# Reading a Nanobody Interface, One Mutation at a Time

The surface to be covered is a mixed patch of helices, strands and loops on an OmpR/PhoB-type domain-containing protein from Vibrio. The family is known for binding DNA through a winged-helix fold. The binder is a nanobody, a single antibody domain that meets its target mainly through three loops: CDR1, CDR2 and CDR3.

Target sequence: MNNVLQKARTTDSTIRIGELNYNPFSRELSNSEGSVSLEQRNLDILELLLENVGIPQTSEDIIERIWDSKFVSKNVISNRISSLRATLRDLDQTNDPNKTLITYPKKGYYLNPESVSILDIKKKRLRQEKRKRKI

Starting nanobody: EVKLVESGGGLVQPGGSLRLSCAASGSTSNINVMGWYRQTPGKQRDLVADILTIGLTNYGDSVKGRFTISRDNTKNTVYLQMNSLKPEDTAVYYCYGFSYDQTEYWGQGTQVTVSS

Backbone model:
């Protein structure tokens, strides 16, 4: 299953990335202490990677998908990936961001499928809470 | 600290087959990519094939359809099955490892010679 973002949206679920939670509706990353919002382009890249978990996305794939007709260099993409890794490191002191957001030489970047999951337990609790409130 | 040890090279006639093995030892849990590059005298090393821990593979254009890479993550070993060998495949084949922290590891190389 590669499109974790779409699956989470269709099931009203939160996405786990390492020790972090990503809410696909508020578009915020959180840990036990709080939430942050990413700069728009970094957020777009994160969501592209969440649509393609385990499948490397080249710099060209990222540029074509996220930028319009502007000329964008591969250095812009590598800088954005470094910024995402820095955010992961700041929020998740347990996991190595290089093992969460992985470089595959000459083939691109991807999220480690072992680091990404959908929180099914949270979905069950939310449904149970909604039923209790209607009663 | 990762060490890569190749085996399986040798002399084979055109149309023949060889199977290369490369075992990784040391801090192998940090190795994301394993694979093979090859080099002829006076040229740079060229990708032959590589494979990720998740099983995703990549092949050089000149070997697609003839070579098959596989990986046993429990043994930290990568294999290259080389079929339909041609004289152009003659080279030193180097095992390659790439860590999640982007460190490259290289084996000492094994000679493959395809000659009648």
């Amino acid at each position: 299953m590669n499109n974790v973002l779409q699956k989470a949206r269709t099931t009203d679920s939160t996405i786990r990335i390492g020790e972090l939670n990503y809410n696909p509706f508020s578009r915020e990353l959180s840990n036990s202490e709080g939430s942050v919002s990413l700069e728009q382009r970094n957020l777009d890249i994160l969501e592209l990677l969440l649509e393609n978990v385990g499948i490397p996305q080249t710099s060209e794939d990222i540029i074509e998908r996220i930028w319009d007709s502007k000329f964008v260099s591969k250095n812009v993409i590598s800088n954005r990936i470094s910024s995402l890794r820095a955010t992961l490191r700041d929020l998740d002191q347990t996991n190595d961001p290089n093992k969460t957001l992985i470089t595959y030489p000459k083939k691109g970047y991807y999220l480690n499928p072992e680091s990404v999951s959908i929180l099914d337990i949270k979905k069950k609790r939310l449904r149970q809470e909604k039923r209790k409130r209607k009663i | 600290e990762v060490k890569l040890v190749e085996s399986g090279g040798g002399l084979v006639q055109p149309g023949g087959s060889l199977r290369l093995s490369c075992a990784a030892s040391g801090s192998t849990s940090n190795i994301n990519v394993m694979g093979w590059y090859r080099q002829t005298p006076g040229k740079q090393r060229d990708l032959v094939a590589d494979i990720l821990t998740i099983g995703l593979t990549n092949y050089g254009d000149s070997v697609k359809g003839r070579f098959t890479i596989s990986r046993d993550n429990t043994k930290n070993t990568v294999y290259l099955q080389m079929n339909s060998l041609k004289p152009e495949d003659t080279a030193v084949y180097y095992c390659y490892g790439f860590s999640y922290d982007q460190t490259e590891y290289w084996g000492q190389g094994t000679q493959v010679t395809v000659s009648s």

Residues are numbered sequentially along each chain as shown. On the target, the patch includes R85, N98, K99 and P113 in helices, I102, T103, Y104, K107 and Y110 in strands, and G54, P56 and P105 in loops. It therefore offers positive charge, aromatic rings and greasy prolines.

All structures and binding results here are computed predictions; none has been measured. The model finds no placement it trusts for the starting nanobody. Each round mutates the running best, which changes only when a mutation is carried forward.

## Q102E

Q: Binder residue Q102 sits in CDR3. What happens when this neutral side chain becomes a negatively charged glutamate of similar size?

A: The modelled interaction gets stronger, and Q102E is carried forward. The start has no trusted placement, so Q102 has no contacts to compare. E102 forms a salt bridge with the target's R85, and it hydrogen-bonds to and packs against the target's T103. The likely gain is the negative charge, which suits R85.

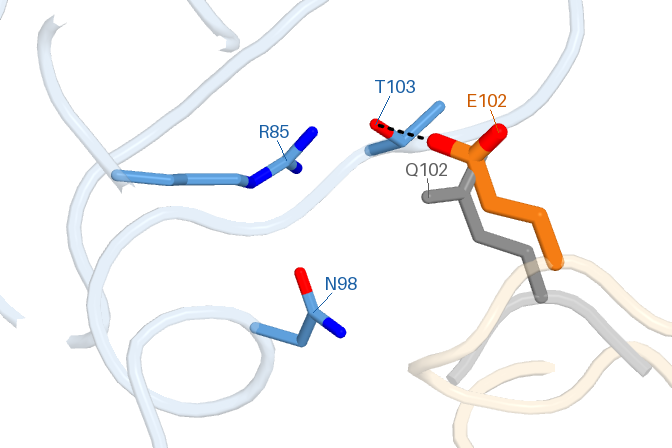
Close-up of Q102E, with the old side chain in gray, the new one in orange and the target's R85, N98 and T103 in blue. Here and below, any dashes link polar atoms that lie close in one sampled model; a bond that most other predictions lack is treated as absent in the text.

## D50G

Q: D50 is in the binder's CDR2. What if its acidic side chain is removed, leaving glycine?

A: The modelled interaction gets much weaker, so the running best stays. D50 hydrogen-bonds to the target's Y104 and packs against it. With G50 the model no longer settles on a placement. Glycine has no side chain to offer Y104, which probably matters here.

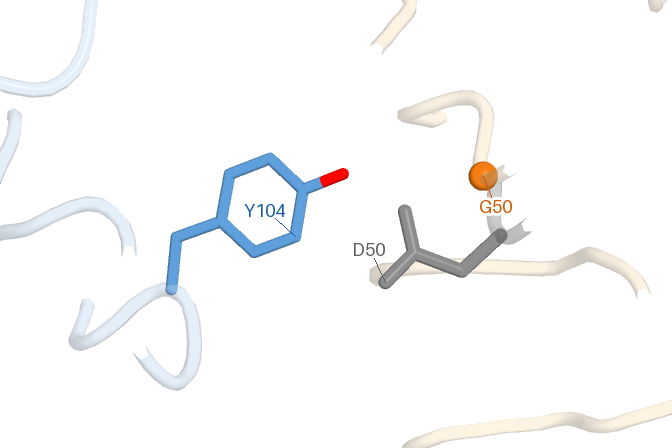
Close-up of D50G beside the target's Y104.

## D50V/Y100D

Q: This round pairs two mutations: D50 in CDR2 becomes greasy valine, and Y100 in CDR3 becomes acidic aspartate. How does the pair do?

A: Much weaker, by the model's reckoning, and the pair is dropped. In the running best, D50 holds the target's Y104 while Y100 lies against the target's N98, K99 and I102. No reliable placement remains for the double mutant. Valine cannot hydrogen-bond through its side chain and aspartate lacks tyrosine's broad ring, so either change may hurt; the round cannot separate them.

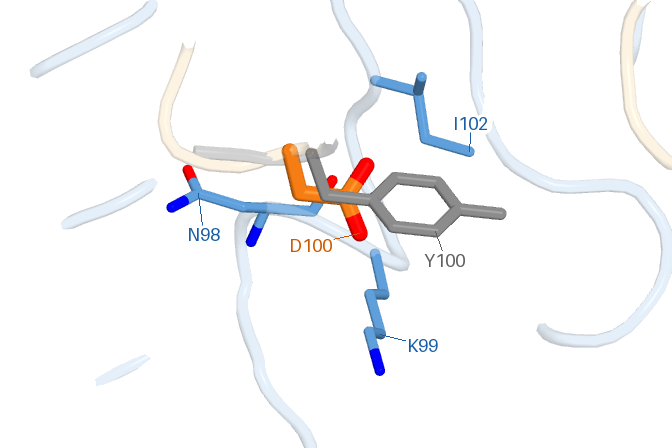
Close-up of Y100D, laid onto the earlier design's pose, with the target's N98, K99 and I102.

## E102I

Q: Position 102 in CDR3 now carries glutamate. What if it becomes isoleucine, which is greasy and uncharged?

A: The predicted interaction weakens greatly, and E102 stays. The salt bridge to the target's R85 and the hydrogen bond to T103 have no replacement, because the model cannot place the variant with confidence. Isoleucine has no charge to pair with R85, the likeliest reason for the loss.

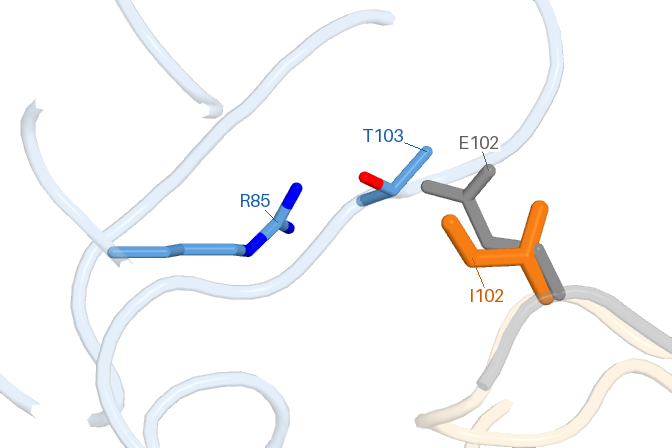
Close-up of E102I near the target's R85 and T103.

## D50Y/Y100H

Q: Two mutations again: D50 in CDR2 becomes tyrosine, and Y100 in CDR3 becomes histidine. Can these rings serve at both positions?

A: Not in the model, where the interaction gets much weaker; the running best is unchanged. D50's hydrogen bond to the target's Y104 and Y100's packing on N98, K99 and I102 are the contacts at stake, and the variant yields no dependable pose. Tyrosine is far bulkier than aspartate and histidine is smaller than tyrosine, so size may matter at either site. The blame cannot be divided.

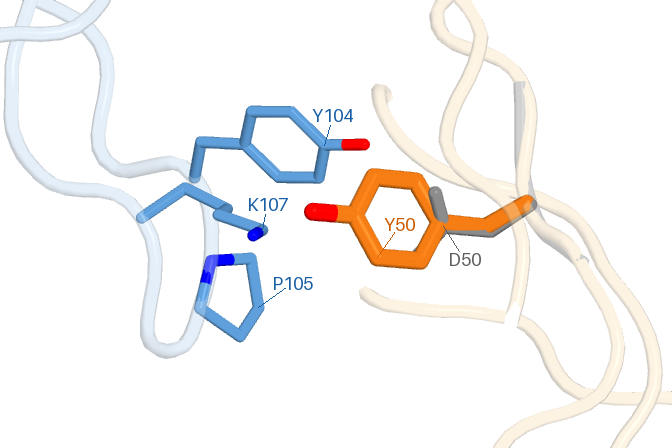
Close-up of D50Y, laid onto the earlier design's pose, with the target's Y104, P105 and K107.

## T57N

Q: T57 lies in CDR2. What does a swap to asparagine, another small polar residue, do?

A: The modelled interaction holds about level, and T57 is kept. Both T57 and N57 make only a faint contact with the target's Y104. With so little resting on this side chain, a small change probably has little to disturb.

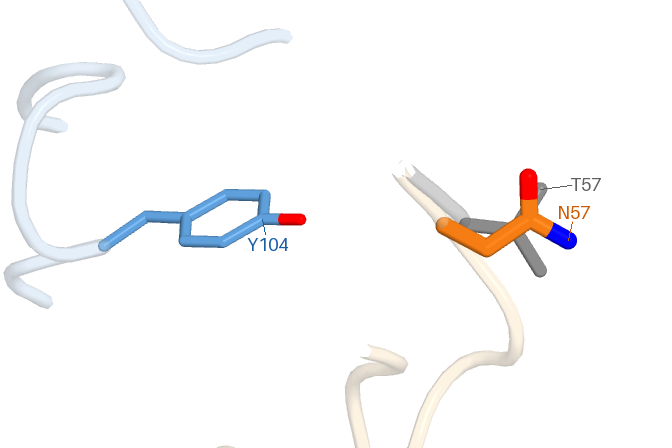
Close-up of T57N beside the target's Y104.

## D50F

Q: Position 50 of CDR2 is tested alone again, this time with phenylalanine, a large ring with no charge. Does it serve?

A: The modelled interaction gets weaker, though not drastically, and D50 stays. F50 still packs on the target's Y104 and adds P105, but the hydrogen bond to Y104 is gone. Elsewhere in the binder, N30 gains a hydrogen bond to the target's K99, I54 reaches G54, and V33 shifts from Y104 to P105. These gains do not make up the difference, perhaps because phenylalanine's side chain cannot hydrogen-bond as aspartate's does.

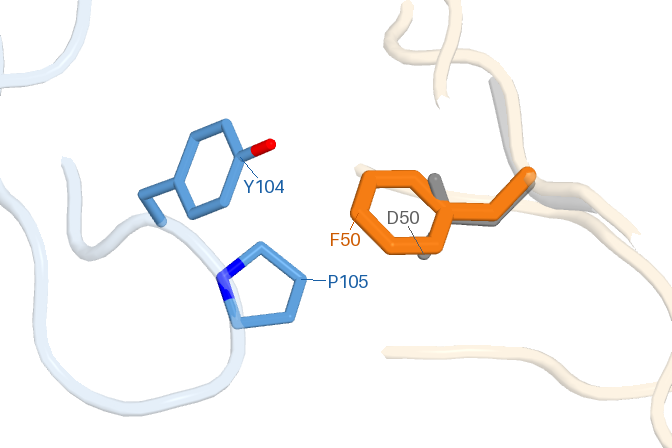
Close-up of D50F with the target's Y104 and P105.

## I54L

Q: I54, in CDR2, becomes leucine, a greasy residue of the same size but a different shape. Does the shape matter?

A: Hardly: the predicted interaction is about as strong as before, and I54 stays in the running best. I54 packs on the target's Y110 and P113, while L54 packs on P113 and E114. One greasy contact appears to stand in for another.

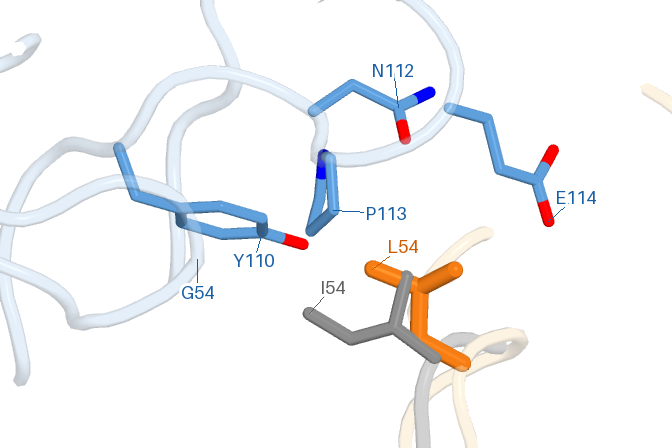
Close-up of I54L with the target's G54, Y110, N112, P113 and E114.

## L56K/Y96G

Q: Here L56 in CDR2 becomes positively charged lysine, and Y96 in CDR3 becomes glycine. What does the pair do?

A: It makes the modelled interaction much weaker, and neither mutation is kept. L56 packs on the target's P56, and Y96 only grazes P105. The variant has no pose the model trusts. Lysine's charge is a poor match for a greasy proline, which may explain part of the loss, but the share due to Y96G is unknown.

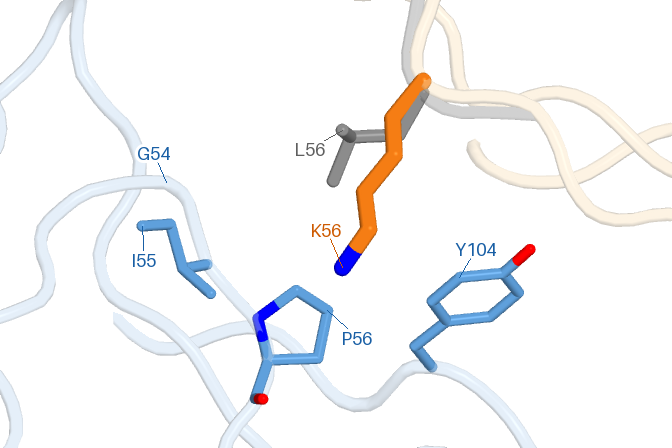
Close-up of L56K, laid onto the earlier design's pose, with the target's G54, I55, P56 and Y104.

## L52W

Q: L52 of CDR2 becomes tryptophan, the largest side chain. Does extra surface help?

A: The model says no: the interaction gets much weaker, and L52 remains. L52 packs on the target's Y104 and Y110, whereas W52 leaves no convincing placement. Tryptophan may simply be too bulky for this spot.

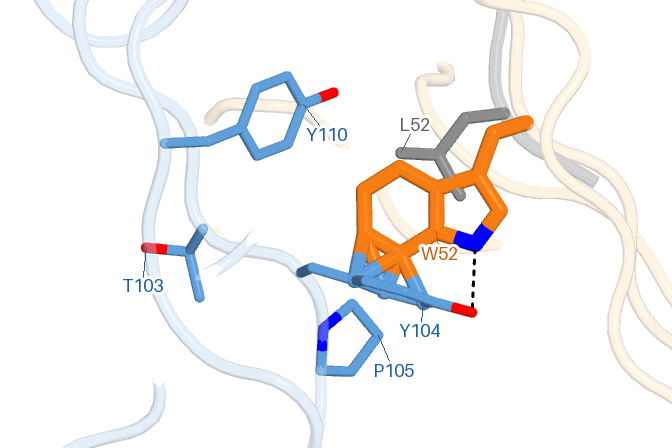
Close-up of L52W with the target's T103, Y104, P105 and Y110.

## T57D

Q: Back at T57 in CDR2, what if the new residue is aspartate, which brings a negative charge?

A: No real change in the modelled interaction, and the running best stands. T57's faint touch on the target's Y104 disappears, and D57 has no lasting contact of its own. The side chain probably sits too far out for its charge to count.

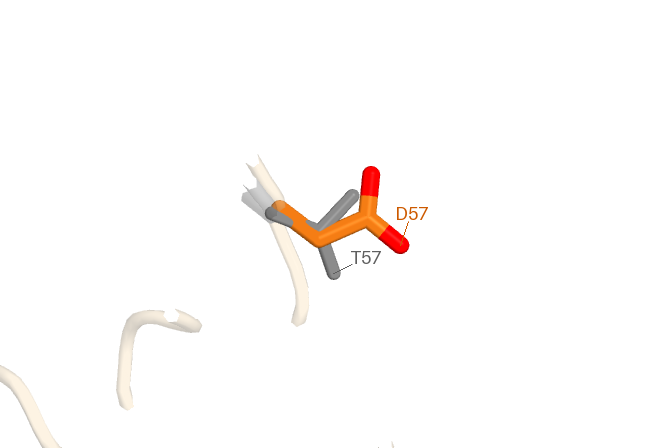
Close-up of T57D, where no target residue is close enough to be drawn.

## N32F/I54L

Q: N32 in CDR1 becomes phenylalanine, while I54 in CDR2 becomes leucine once more. How does this combination fare?

A: The modelled interaction gets much weaker, and the running best keeps both original residues. N32 lightly touches the target's I102, T103 and Y110, and I54 packs on Y110 and P113; the double mutant has no settled pose. I54L alone changed little, so suspicion falls on N32F, perhaps because of its bulk. It was not tested alone, however, and the combination itself could be at fault.

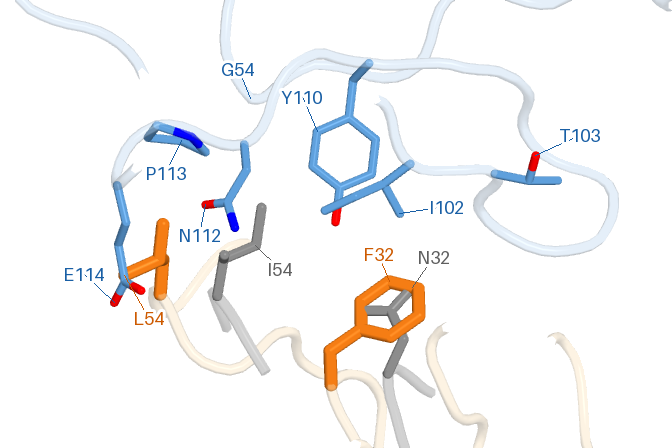
Close-up of N32F/I54L with the target's G54, I102, T103, Y110, N112, P113 and E114.

## D101P

Q: D101 sits in CDR3, between Y100 and E102. What does proline do there?

A: The predicted interaction becomes much weaker, so D101 stays. D101 makes only a slight contact with the target's N98, too little to account for such a loss. Proline stiffens the chain, which may disturb the loop, but with no trusted pose that remains a guess.

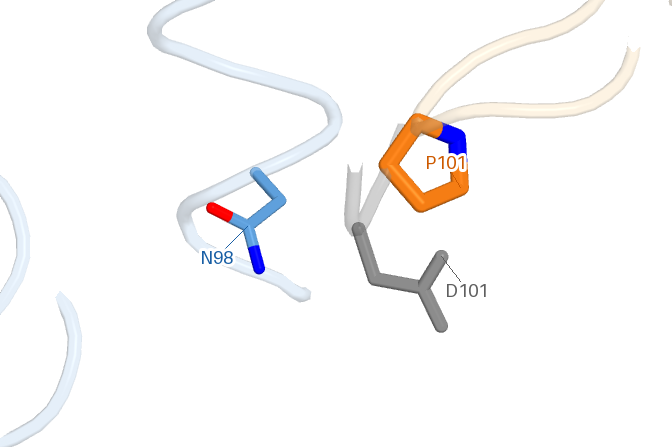
Close-up of D101P beside the target's N98.

## V33I

Q: V33 in CDR1 becomes isoleucine, which is just as greasy but slightly larger. Does the added bulk matter?

A: Greatly: the modelled interaction gets much stronger, and V33I joins Q102E in the running best. Residue 33 packs on the target's Y104 before and after. Elsewhere in the binder, N30 gains a hydrogen bond to the target's K99, and I54 now also packs on G54. Isoleucine's extra size may fill the space against Y104 better.

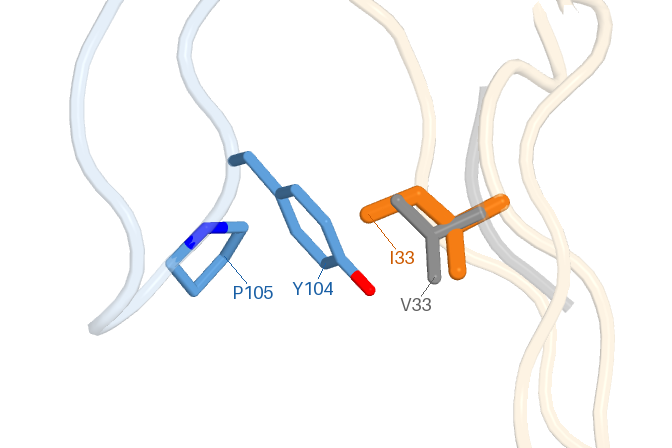
Close-up of V33I with the target's Y104 and P105.

## F98Y

Q: F98 in CDR3 becomes tyrosine, which keeps the ring and adds a hydroxyl. Is that harmless?

A: Not quite, since the modelled interaction gets weaker and F98 is retained. Both residues pack on the target's P105, so the listed contacts don't explain the drop. The added polar group may be unwelcome beside a greasy proline.

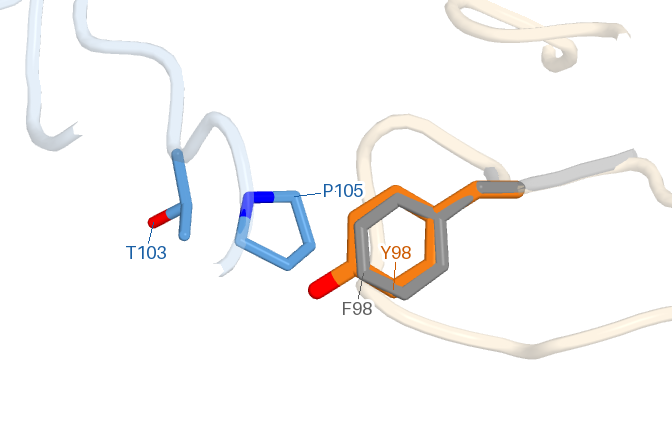
Close-up of F98Y with the target's T103 and P105.

## T28V/L52P

Q: T28 in CDR1 becomes valine, and L52 in CDR2 becomes the more compact proline. What does this pair do?

A: The modelled interaction gets stronger, and both mutations are carried forward. Yet the contacts look thinner: P52 keeps its packing on the target's Y104 but loses Y110, N30 loses its hydrogen bond to K99, and residue 28 has no lasting contact in either form. The contacts leave the gain unexplained, and it cannot be credited to either mutation.

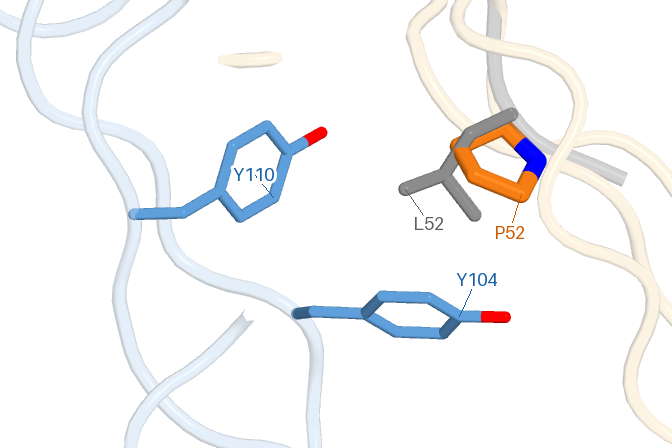
Close-up of L52P with the target's Y104 and Y110.

## S99G

Q: S99 in CDR3 becomes glycine, losing its small side chain. What changes?

A: Almost nothing; the modelled interaction is about the same, and S99 stays. Neither residue has a lasting contact with the target, so there is little here to lose.

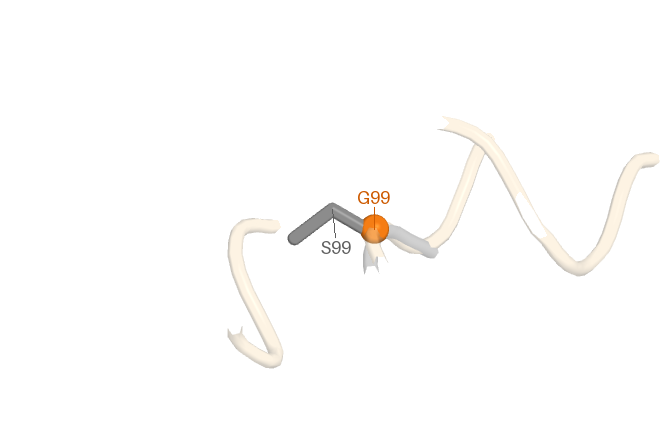
Close-up of S99G, where no target residue is close enough to be drawn.

## The overall best

The overall best carries Q102E, V33I, T28V and L52P. Its modelled interaction is much stronger than the start's, and the model now trusts its placement.

Final nanobody: EVKLVESGGGLVQPGGSLRLSCAASGSVSNINIMGWYRQTPGKQRDLVADIPTIGLTNYGDSVKGRFTISRDNTKNTVYLQMNSLKPEDTAVYYCYGFSYDETEYWGQGTQVTVSS

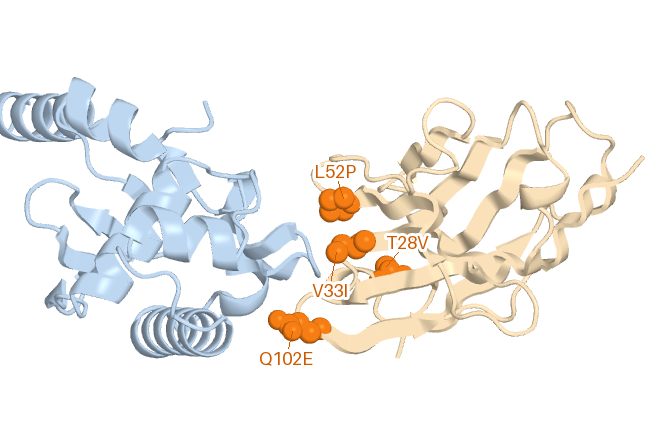
The whole final complex, with the target in pale blue, the binder in pale orange and the side chains that differ from the start as orange spheres.

## What this target wants from a binder

The predictions favor an acidic residue at each of two binder positions. E102 pairs with the target's R85 and bonds to T103; uncharged isoleucine there costs a great deal. D50 bonds to the target's Y104, and both glycine and phenylalanine do worse when tested alone.

Around these, greasy side chains suit the target's rings and prolines. Position 33 favors isoleucine over valine against Y104, position 54 accepts isoleucine or leucine, and position 98 prefers phenylalanine to tyrosine against P105. L56 on the target's P56 and Y100 on N98, K99 and I102 look worth keeping, though each was changed only alongside another residue.

The predictions advise against tryptophan at 52, where proline is accepted alongside T28V, and against proline at 101. Phenylalanine at 32 is suspect, but was tried only with I54L. Positions 57 and 99 tolerate the changes tried, so they offer freedom rather than grip.